# Substitutions in a minibinder against YciE

The starting design is a 69-residue, two-helix minibinder that lies against the ferritin-related protein YciE from Alphaproteobacteria.

Target: MADAQHTSLIITGLKNAHAMENQALSIMKPQVSRIENYPEVARRLEQHIAETESQIARLEDLLDSFDTDHSTLKDMALSVAGSVAAMGHTIAADEILKNSFANFAFEHFEIAAYKSMLVLSELGGYREVTAVLQTNLKEEQAMAQWLDENLRDVTLRFASLKESGQTAKV

Starting design: MSKDEEEIMILSFQIALVQIGLAILQFYAAGDDVDDPEGLRAAIEETKAKLRDLIRRLQEAKERARRKQ

This is the structural model for those sequences.
Amino acid sequence: MADAQHTSLIITGLKNAHAMENQALSIMKPQVSRIENYPEVARRLEQHIAETESQIARLEDLLDSFDTDHSTLKDMALSVAGSVAAMGHTIAADEILKNSFANFAFEHFEIAAYKSMLVLSELGGYREVTAVLQTNLKEEQAMAQWLDENLRDVTLRFASLKESGQTAKV
Amino acid sequence: MSKDEEEIMILSFQIALVQIGLAILQFYAAGDDVDDPEGLRAAIEETKAKLRDLIRRLQEAKERARRKQ
Repeated sequence: MADAQHTSLIITGLKNAHAMENQALSIMKPQVSRIENYPEVARRLEQHIAETESQIARLEDLLDSFDTDHSTLKDMALSVAGSVAAMGHTIAADEILKNSFANFAFEHFEIAAYKSMLVLSELGGYREVTAVLQTNLKEEQAMAQWLDENLRDVTLRFASLKESGQTAKV
Repeated sequence: MSKDEEEIMILSFQIALVQIGLAILQFYAAGDDVDDPEGLRAAIEETKAKLRDLIRRLQEAKERARRKQ
């Protein structure tokens, strides 16, 4: 009896995580195509886009095991992802820094969501869900740590490129 | 968990996601050197409209859930 209500909680959380990861792609993909002078940032974003695509696939596999309607997942993803796709139009002089701030903030939202879902999954004894959530959380924490540690170098490179009159914003 | 309660949880999460997207867009709009200021402004207005619609739907779901108490 409590298991049915708890299962509903888990399914809702997986649907929410799926929409969240699709929004993450909408944030990251426009940035990669614009980067010219920060190859380390471009490489890490490309890696994390691939990680995010794998995270989405893992979430979909879990949701399939609960007989979830794929059309609903698509609709939820479109409702949130489209709102940030216009980021490809941003071009402040410090675009790379502002993108770093946005990436850092969103990664921490993802970490919080996964930590919360993980508690519910562990409490309910959902071992396969727990394993997927742990894998996804570990990847988000690694990305957040990389962003945190790399911000100094990105800022220094931005300042150096500005001083020499080169393209600094991307 | 009832269907209304599930909807409340889903809509609440979607609102949080859209609010983050809006904050990012507004952060970019604060700069003076936007390549496509009309496009950015349009994206902000579209996002605000999505947010208003989600909030309205959340309030309606909360009202339905309360009436079943």

The binder's first helix makes most of the contacts, setting F13, L17 and I20 against a largely hydrophobic surface that includes target M20, F106 and F109. The connecting loop and second helix reach target H89 and S83, respectively.

Nothing here is measured: structures are computed, and each substitution's effect is inferred from the predicted interface. Each mutant is built on the running best, and only improvements are carried forward.

## E6Q

What does E6Q do to affinity?

Result: Predicted affinity stays about the same. Binder E6, in the first helix, forms a salt bridge with target K15, while neutral glutamine only brushes target S8 and T12. The bridge seems dispensable here.

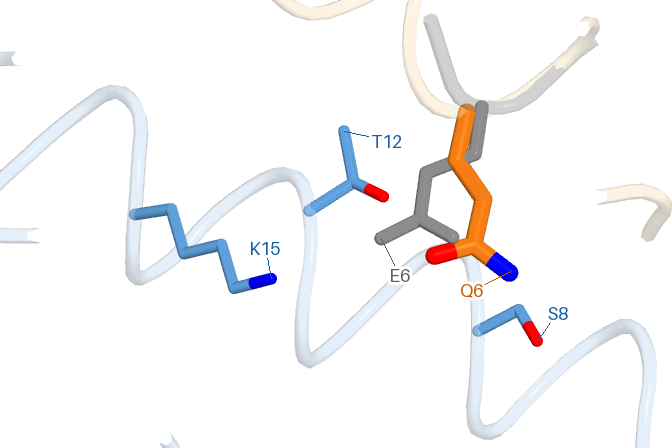
E6Q beside target S8, T12 and K15, with the old side chain gray, the new one orange and target residues blue. In every panel, a dashed line is a polar contact in that particular model; the text counts only contacts that most of the models share.

## E46A

Which binds more strongly, E46A or the running best?

Result: Neither; they are predicted to be about equivalent. Neither glutamate nor alanine at this second-helix position touches the target consistently, which may explain the tolerance.

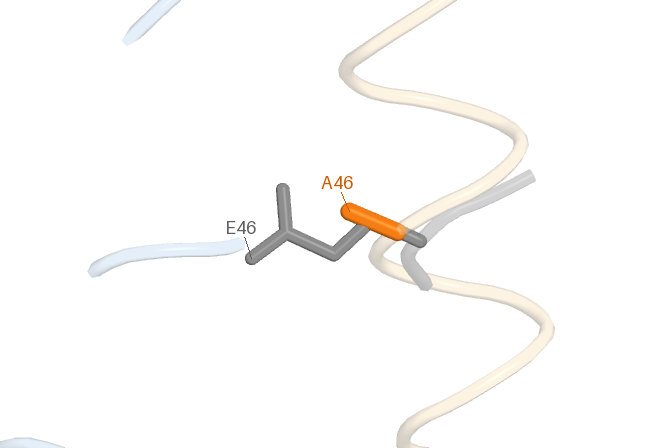
E46A, with no target residue close enough to show.

## F13N

Does F13N bind more tightly than the running best?

Result: No, predicted binding is weaker. The binder's phenylalanine rests against target N16, M20, F109 and A113. Asparagine hydrogen-bonds to N16 but loses the others, and these polar bonds apparently cannot replace a buried ring.

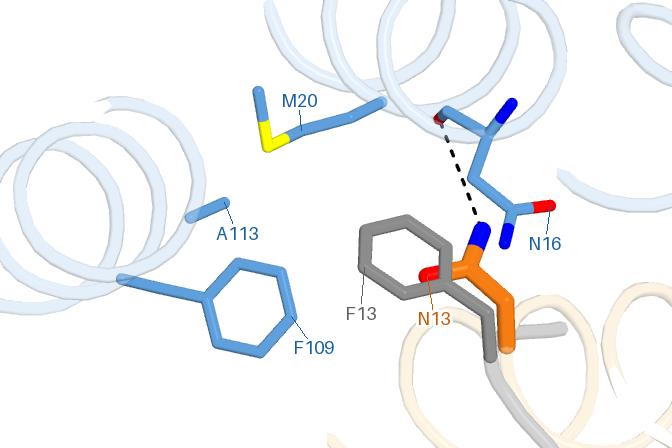
F13N among target N16, M20, F109 and A113.

## F27L/A30S

Does F27L/A30S improve affinity?

Result: Yes, predicted affinity improves, making this the running best. Late in the first helix, leucine keeps the contact with target K98 but drops F101, while serine grazes K98. Binder I24 and L25 gain contacts with target I27 and S83, respectively. The helix may settle better, though neither substitution can be credited alone.

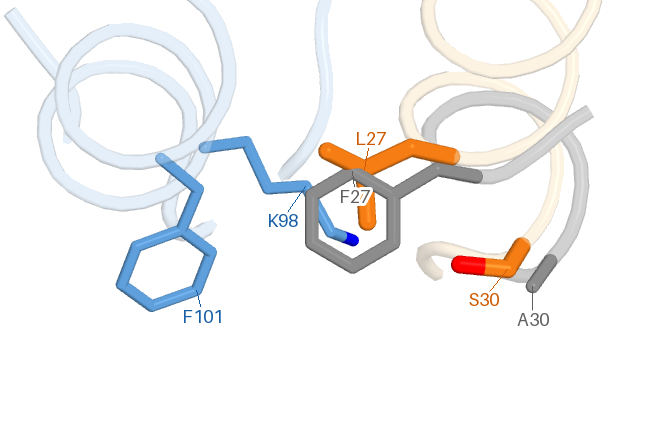
F27L/A30S beside target K98 and F101.

## I10L

How does I10L affect affinity?

Result: It raises predicted affinity and joins the running best. Isoleucine at this first-helix position contacts only target M76, whereas leucine also reaches T12 and K15. Branching farther from the backbone probably suits this site.

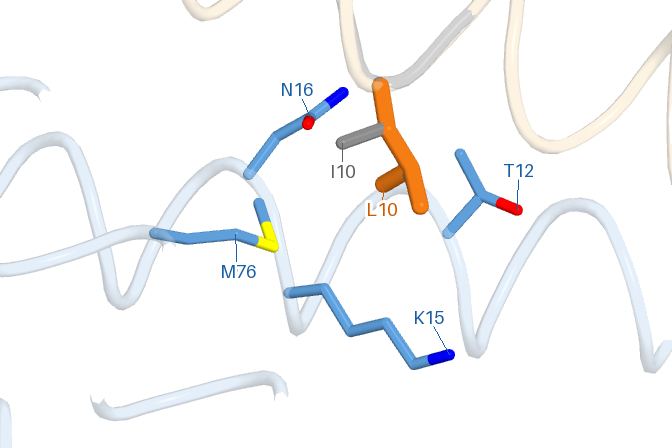
I10L among target T12, K15, N16 and M76.

## S2T/Q26R/I55K

How does S2T/Q26R/I55K rank against the running best?

Result: The mutant is predicted to bind more strongly and becomes the running best. The positions lie in the opening loop, first helix and second helix, respectively. None holds a target contact before or after, so contacts do not explain the gain.

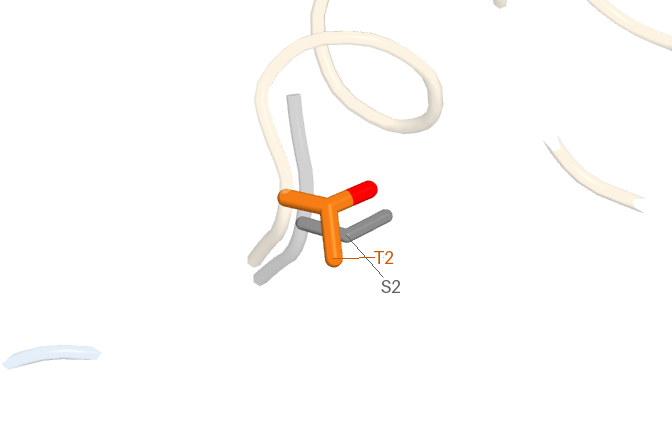
S2T, with no target residue near enough to draw.

## D33G

Does D33G tighten binding?

Result: No, modelled binding is about as tight. Aspartate and glycine both merely skim target I91 and A92, suggesting that this loop side chain contributes little.

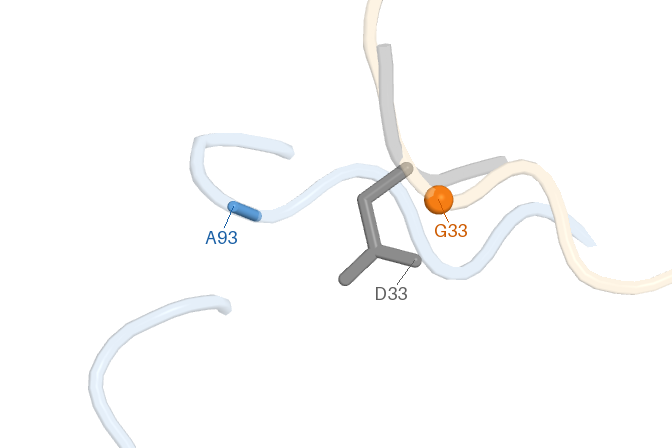
D33G near target A93.

## L10Q/Y28S

Is affinity improved by L10Q/Y28S?

Result: No, predicted affinity drops. Glutamine keeps target M76 but loses T12 and K15. Binder Y28, late in the first helix, leans on target M87 and K98 and hydrogen-bonds to N99; the much smaller serine contacts I91 instead. Either loss could matter.

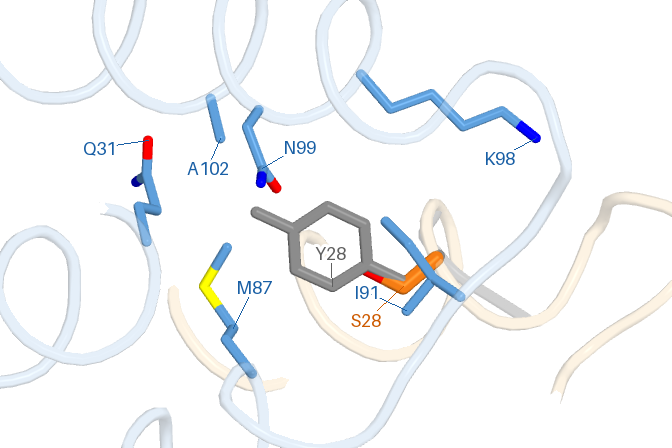
Y28S among target M87, I91, K98 and N99.

## A43L

What does A43L do to affinity?

Result: It leaves predicted affinity essentially alone. This second-helix alanine just reaches target S83 and A86. Leucine makes firmer contact with A86, but the extra hydrophobic bulk seems to add little.

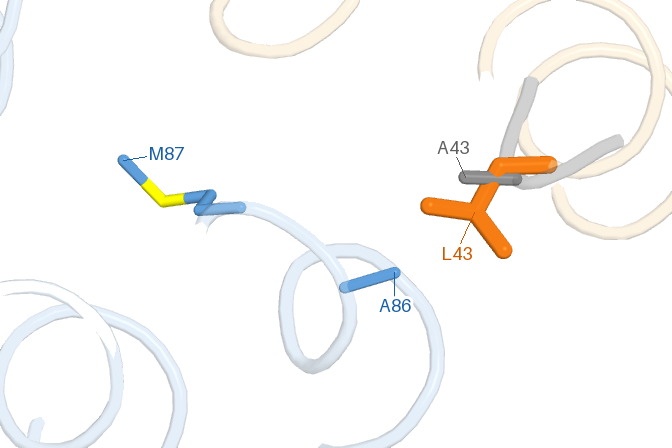
A43L beside target A86 and M87.

## Q14K/I20V/V34S

Which binds more strongly, Q14K/I20V/V34S or the running best?

Result: The running best, by a wide predicted margin. In the first helix, lysine keeps glutamine's hydrogen bond to target S79 but loses V80, while the smaller V20 still meets target F106 and F109. In the loop, serine loosens valine's contact with target T90. Reduced nonpolar contact may be responsible.

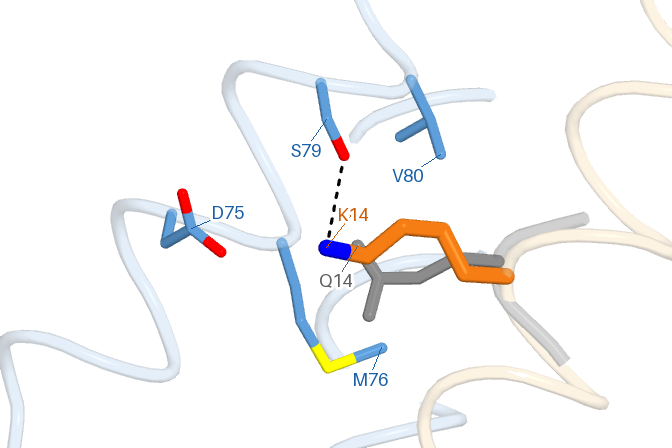
Q14K near target D75, M76, S79 and V80.

## S30A/K50E/K68R

Does S30A/K50E/K68R bind more tightly than the running best?

Result: No, it is expected to bind less tightly. Reversing the charge of binder K50, in the second helix, trades a hydrogen bond to the target's L78 backbone for one to S79. Binder Q14 loses target S79 and V80, perhaps through competition. Alanine gives up a faint contact with target K98, and position 68 stays off the interface.

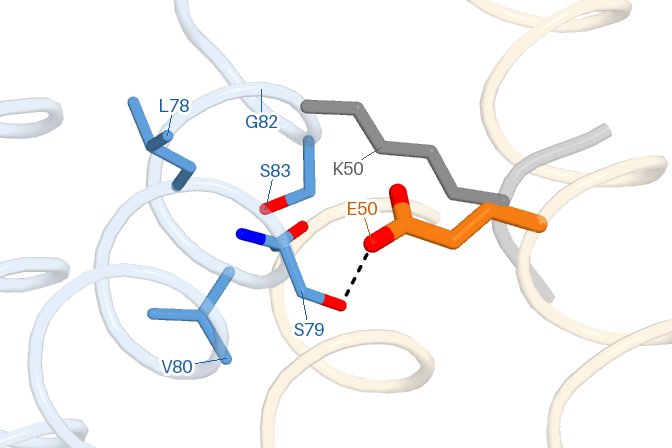
K50E beside target L78, S79 and S83.

## F13N/Q14R/D35L

Does F13N/Q14R/D35L improve affinity?

Result: No, computed affinity falls sharply. Asparagine again loses target M20 and F109, and arginine loses target V80. In the running best, the binder's loop residue D35 forms salt bridges with target R34 and K169, which leucine cannot make. These losses plausibly add up.

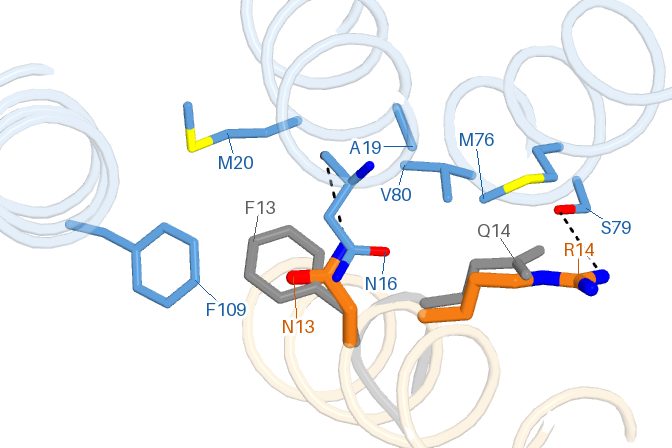
F13N/Q14R among target N16, M20, M76, S79, V80 and F109.

## L10I/L27F

How does L10I/L27F affect affinity?

Result: Restoring these starting residues reduces predicted affinity. Isoleucine loses target T12 and K15, while either residue at position 27 touches target K98 and F101 in this background. This fits the earlier preference for L10, though phenylalanine may contribute.

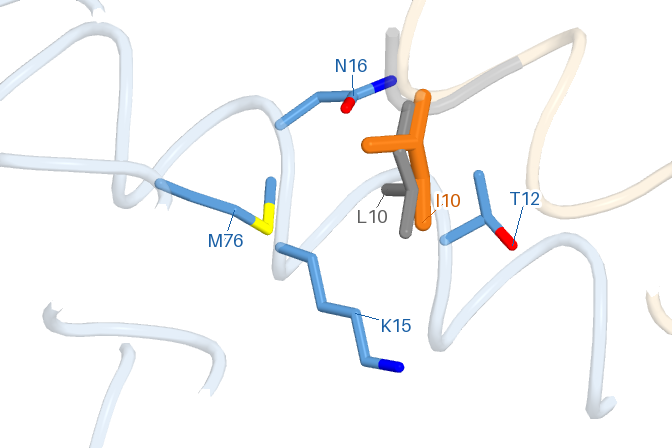
L10I beside target T12, K15, N16 and M76.

## L10H/Y28A

How does L10H/Y28A rank against the running best?

Result: The running best is predicted to bind far more strongly. Histidine retains leucine's partners and adds a hydrogen bond to target N16, although binder E6 loses its salt bridge. Alanine exchanges tyrosine's partners for target I91 and the A92 backbone. Removing the large ring or burying a polar histidine could each be costly.

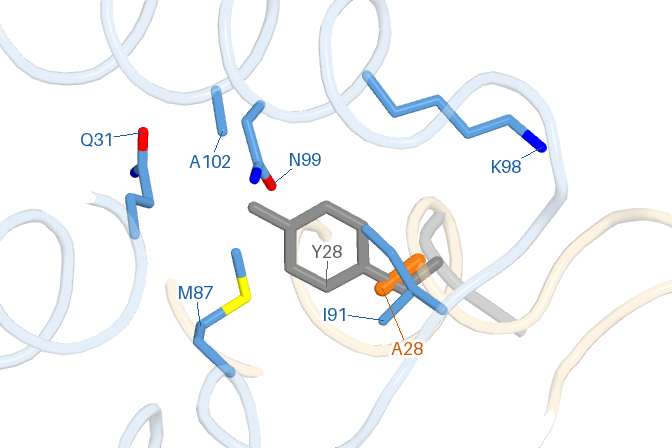
Y28A among target M87, I91, K98 and N99.

## L10Q/V18I/L25F

Does L10Q/V18I/L25F tighten binding?

Result: No, modelled binding loosens. Glutamine again loses target T12 and K15. Farther along the helix, isoleucine preserves the contact with target V80, and phenylalanine settles against target S83 and A86. The added bulk apparently fails to offset the losses.

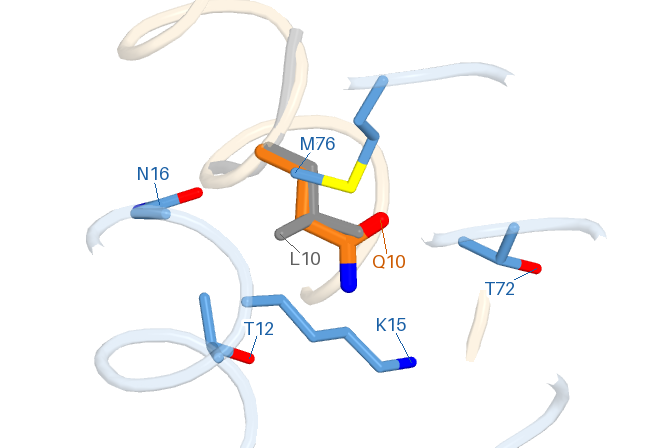
L10Q near target T12, K15 and M76.

## Q14M/L17H/D35Y

Is affinity improved by Q14M/L17H/D35Y?

Result: No, predicted affinity drops steeply. Methionine lacks glutamine's hydrogen bond to target S79. Histidine brings polarity into the hydrophobic center and loses target A19 and V80, while tyrosine forfeits the salt bridges to target R34 and K169. Any of these could contribute.

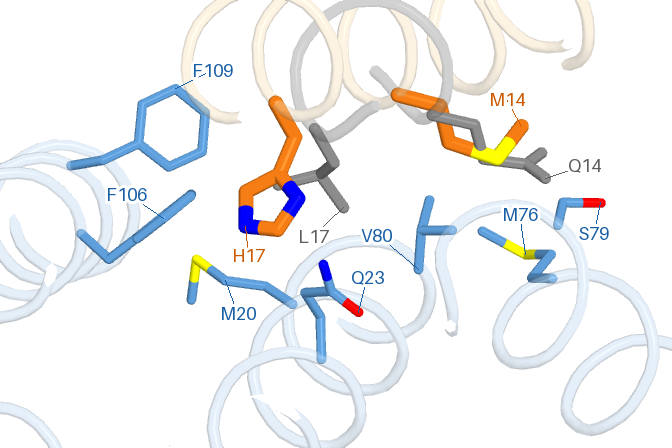
Q14M/L17H among target M20, S79, V80, F106 and F109.

## L10Y/Y28R/V34P

What does L10Y/Y28R/V34P do to affinity?

Result: It greatly reduces predicted affinity. Tyrosine, perhaps too bulky for position 10, keeps only target K15, and proline lets go of target T90. Arginine still reaches target M87 and N99 but loses the similarly charged K98.

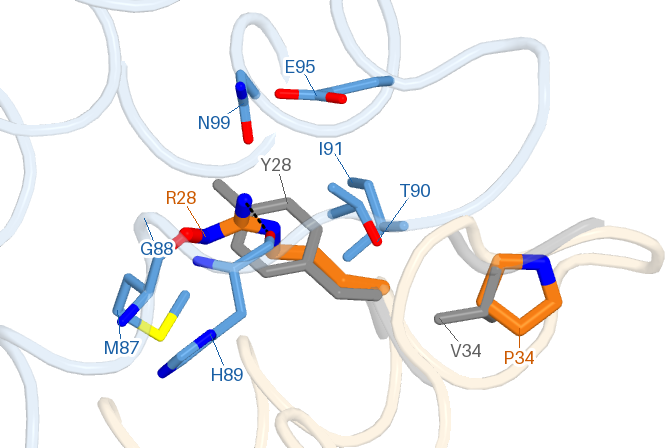
Y28R/V34P near target M87, T90, I91 and N99.

## L10V/Q14Y/Y28M

Which binds more strongly, L10V/Q14Y/Y28M or the running best?

Result: The predictions heavily favor the running best. The shorter valine only grazes target T12, K15 and N16. Binder Y14 and M28 remain against the target but lack their predecessors' hydrogen bonds to target S79 and N99, suggesting that filling space is not enough.

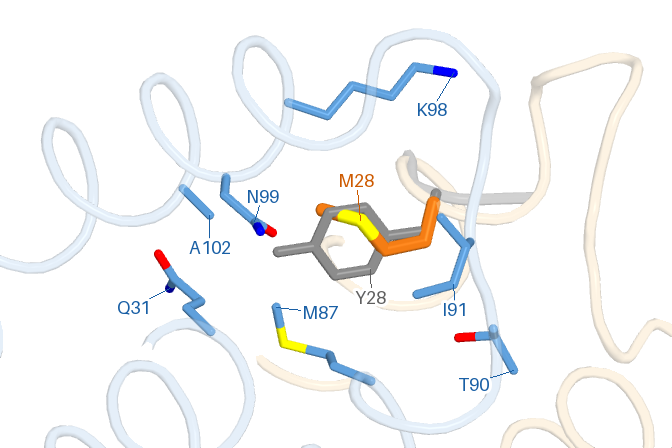
Y28M among target M87, K98 and N99.

## E6L/D35R

Does E6L/D35R bind more tightly than the running best?

Result: No, predicted binding is much weaker. Leucine trades the salt bridge with target K15 for contact with S8. Arginine breaks the bridges to target R34 and K169 and puts positive charge near K169. The tolerance of E6Q points toward D35R as the cause, but it is not tested alone.

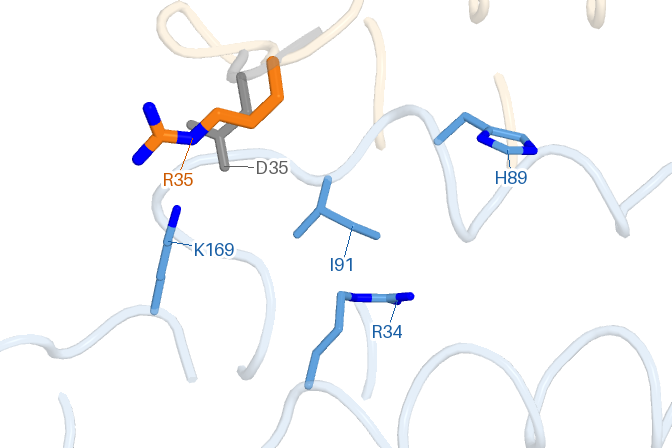
D35R beside target R34, H89, I91 and K169.

## What this target wants from a binder

The best design overall carries S2T/I10L/Q26R/F27L/A30S/I55K and is predicted to bind far more strongly than the start.

Final design: MTKDEEEIMLLSFQIALVQIGLAILRLYASGDDVDDPEGLRAAIEETKAKLRDLKRRLQEAKERARRKQ

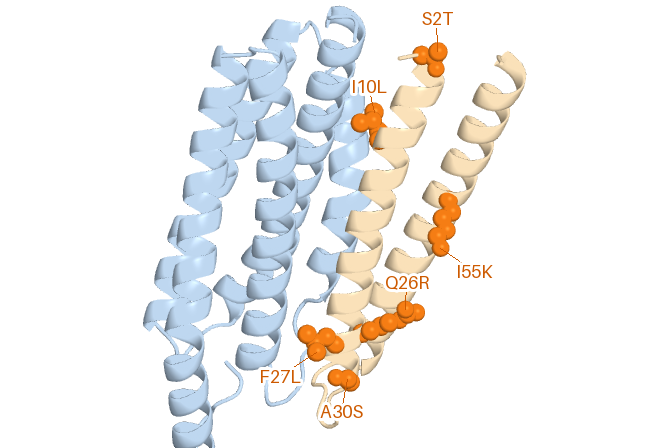
The final complex, with the target pale blue, the binder pale orange and side chains that differ from the start as orange spheres.

The predictions favor a hydrophobic face along the binder's first helix. Single substitutions give the clearest evidence: leucine at position 10, reaching target T12, K15 and M76, and phenylalanine at 13, against target M20 and F109. Binder L17, I20, I24 and L27 extend this face.

Combined substitutions suggest, less certainly, keeping polar anchors around it: binder Q14 bonded to target S79, binder Y28 to target N99, binder K50 to the target's L78 backbone, and the binder's acidic D35 facing target R34 and K169.

The predictions argue against polar residues at binder positions 10, 13 and 17, small ones at 28, and removing or reversing the charge at 35.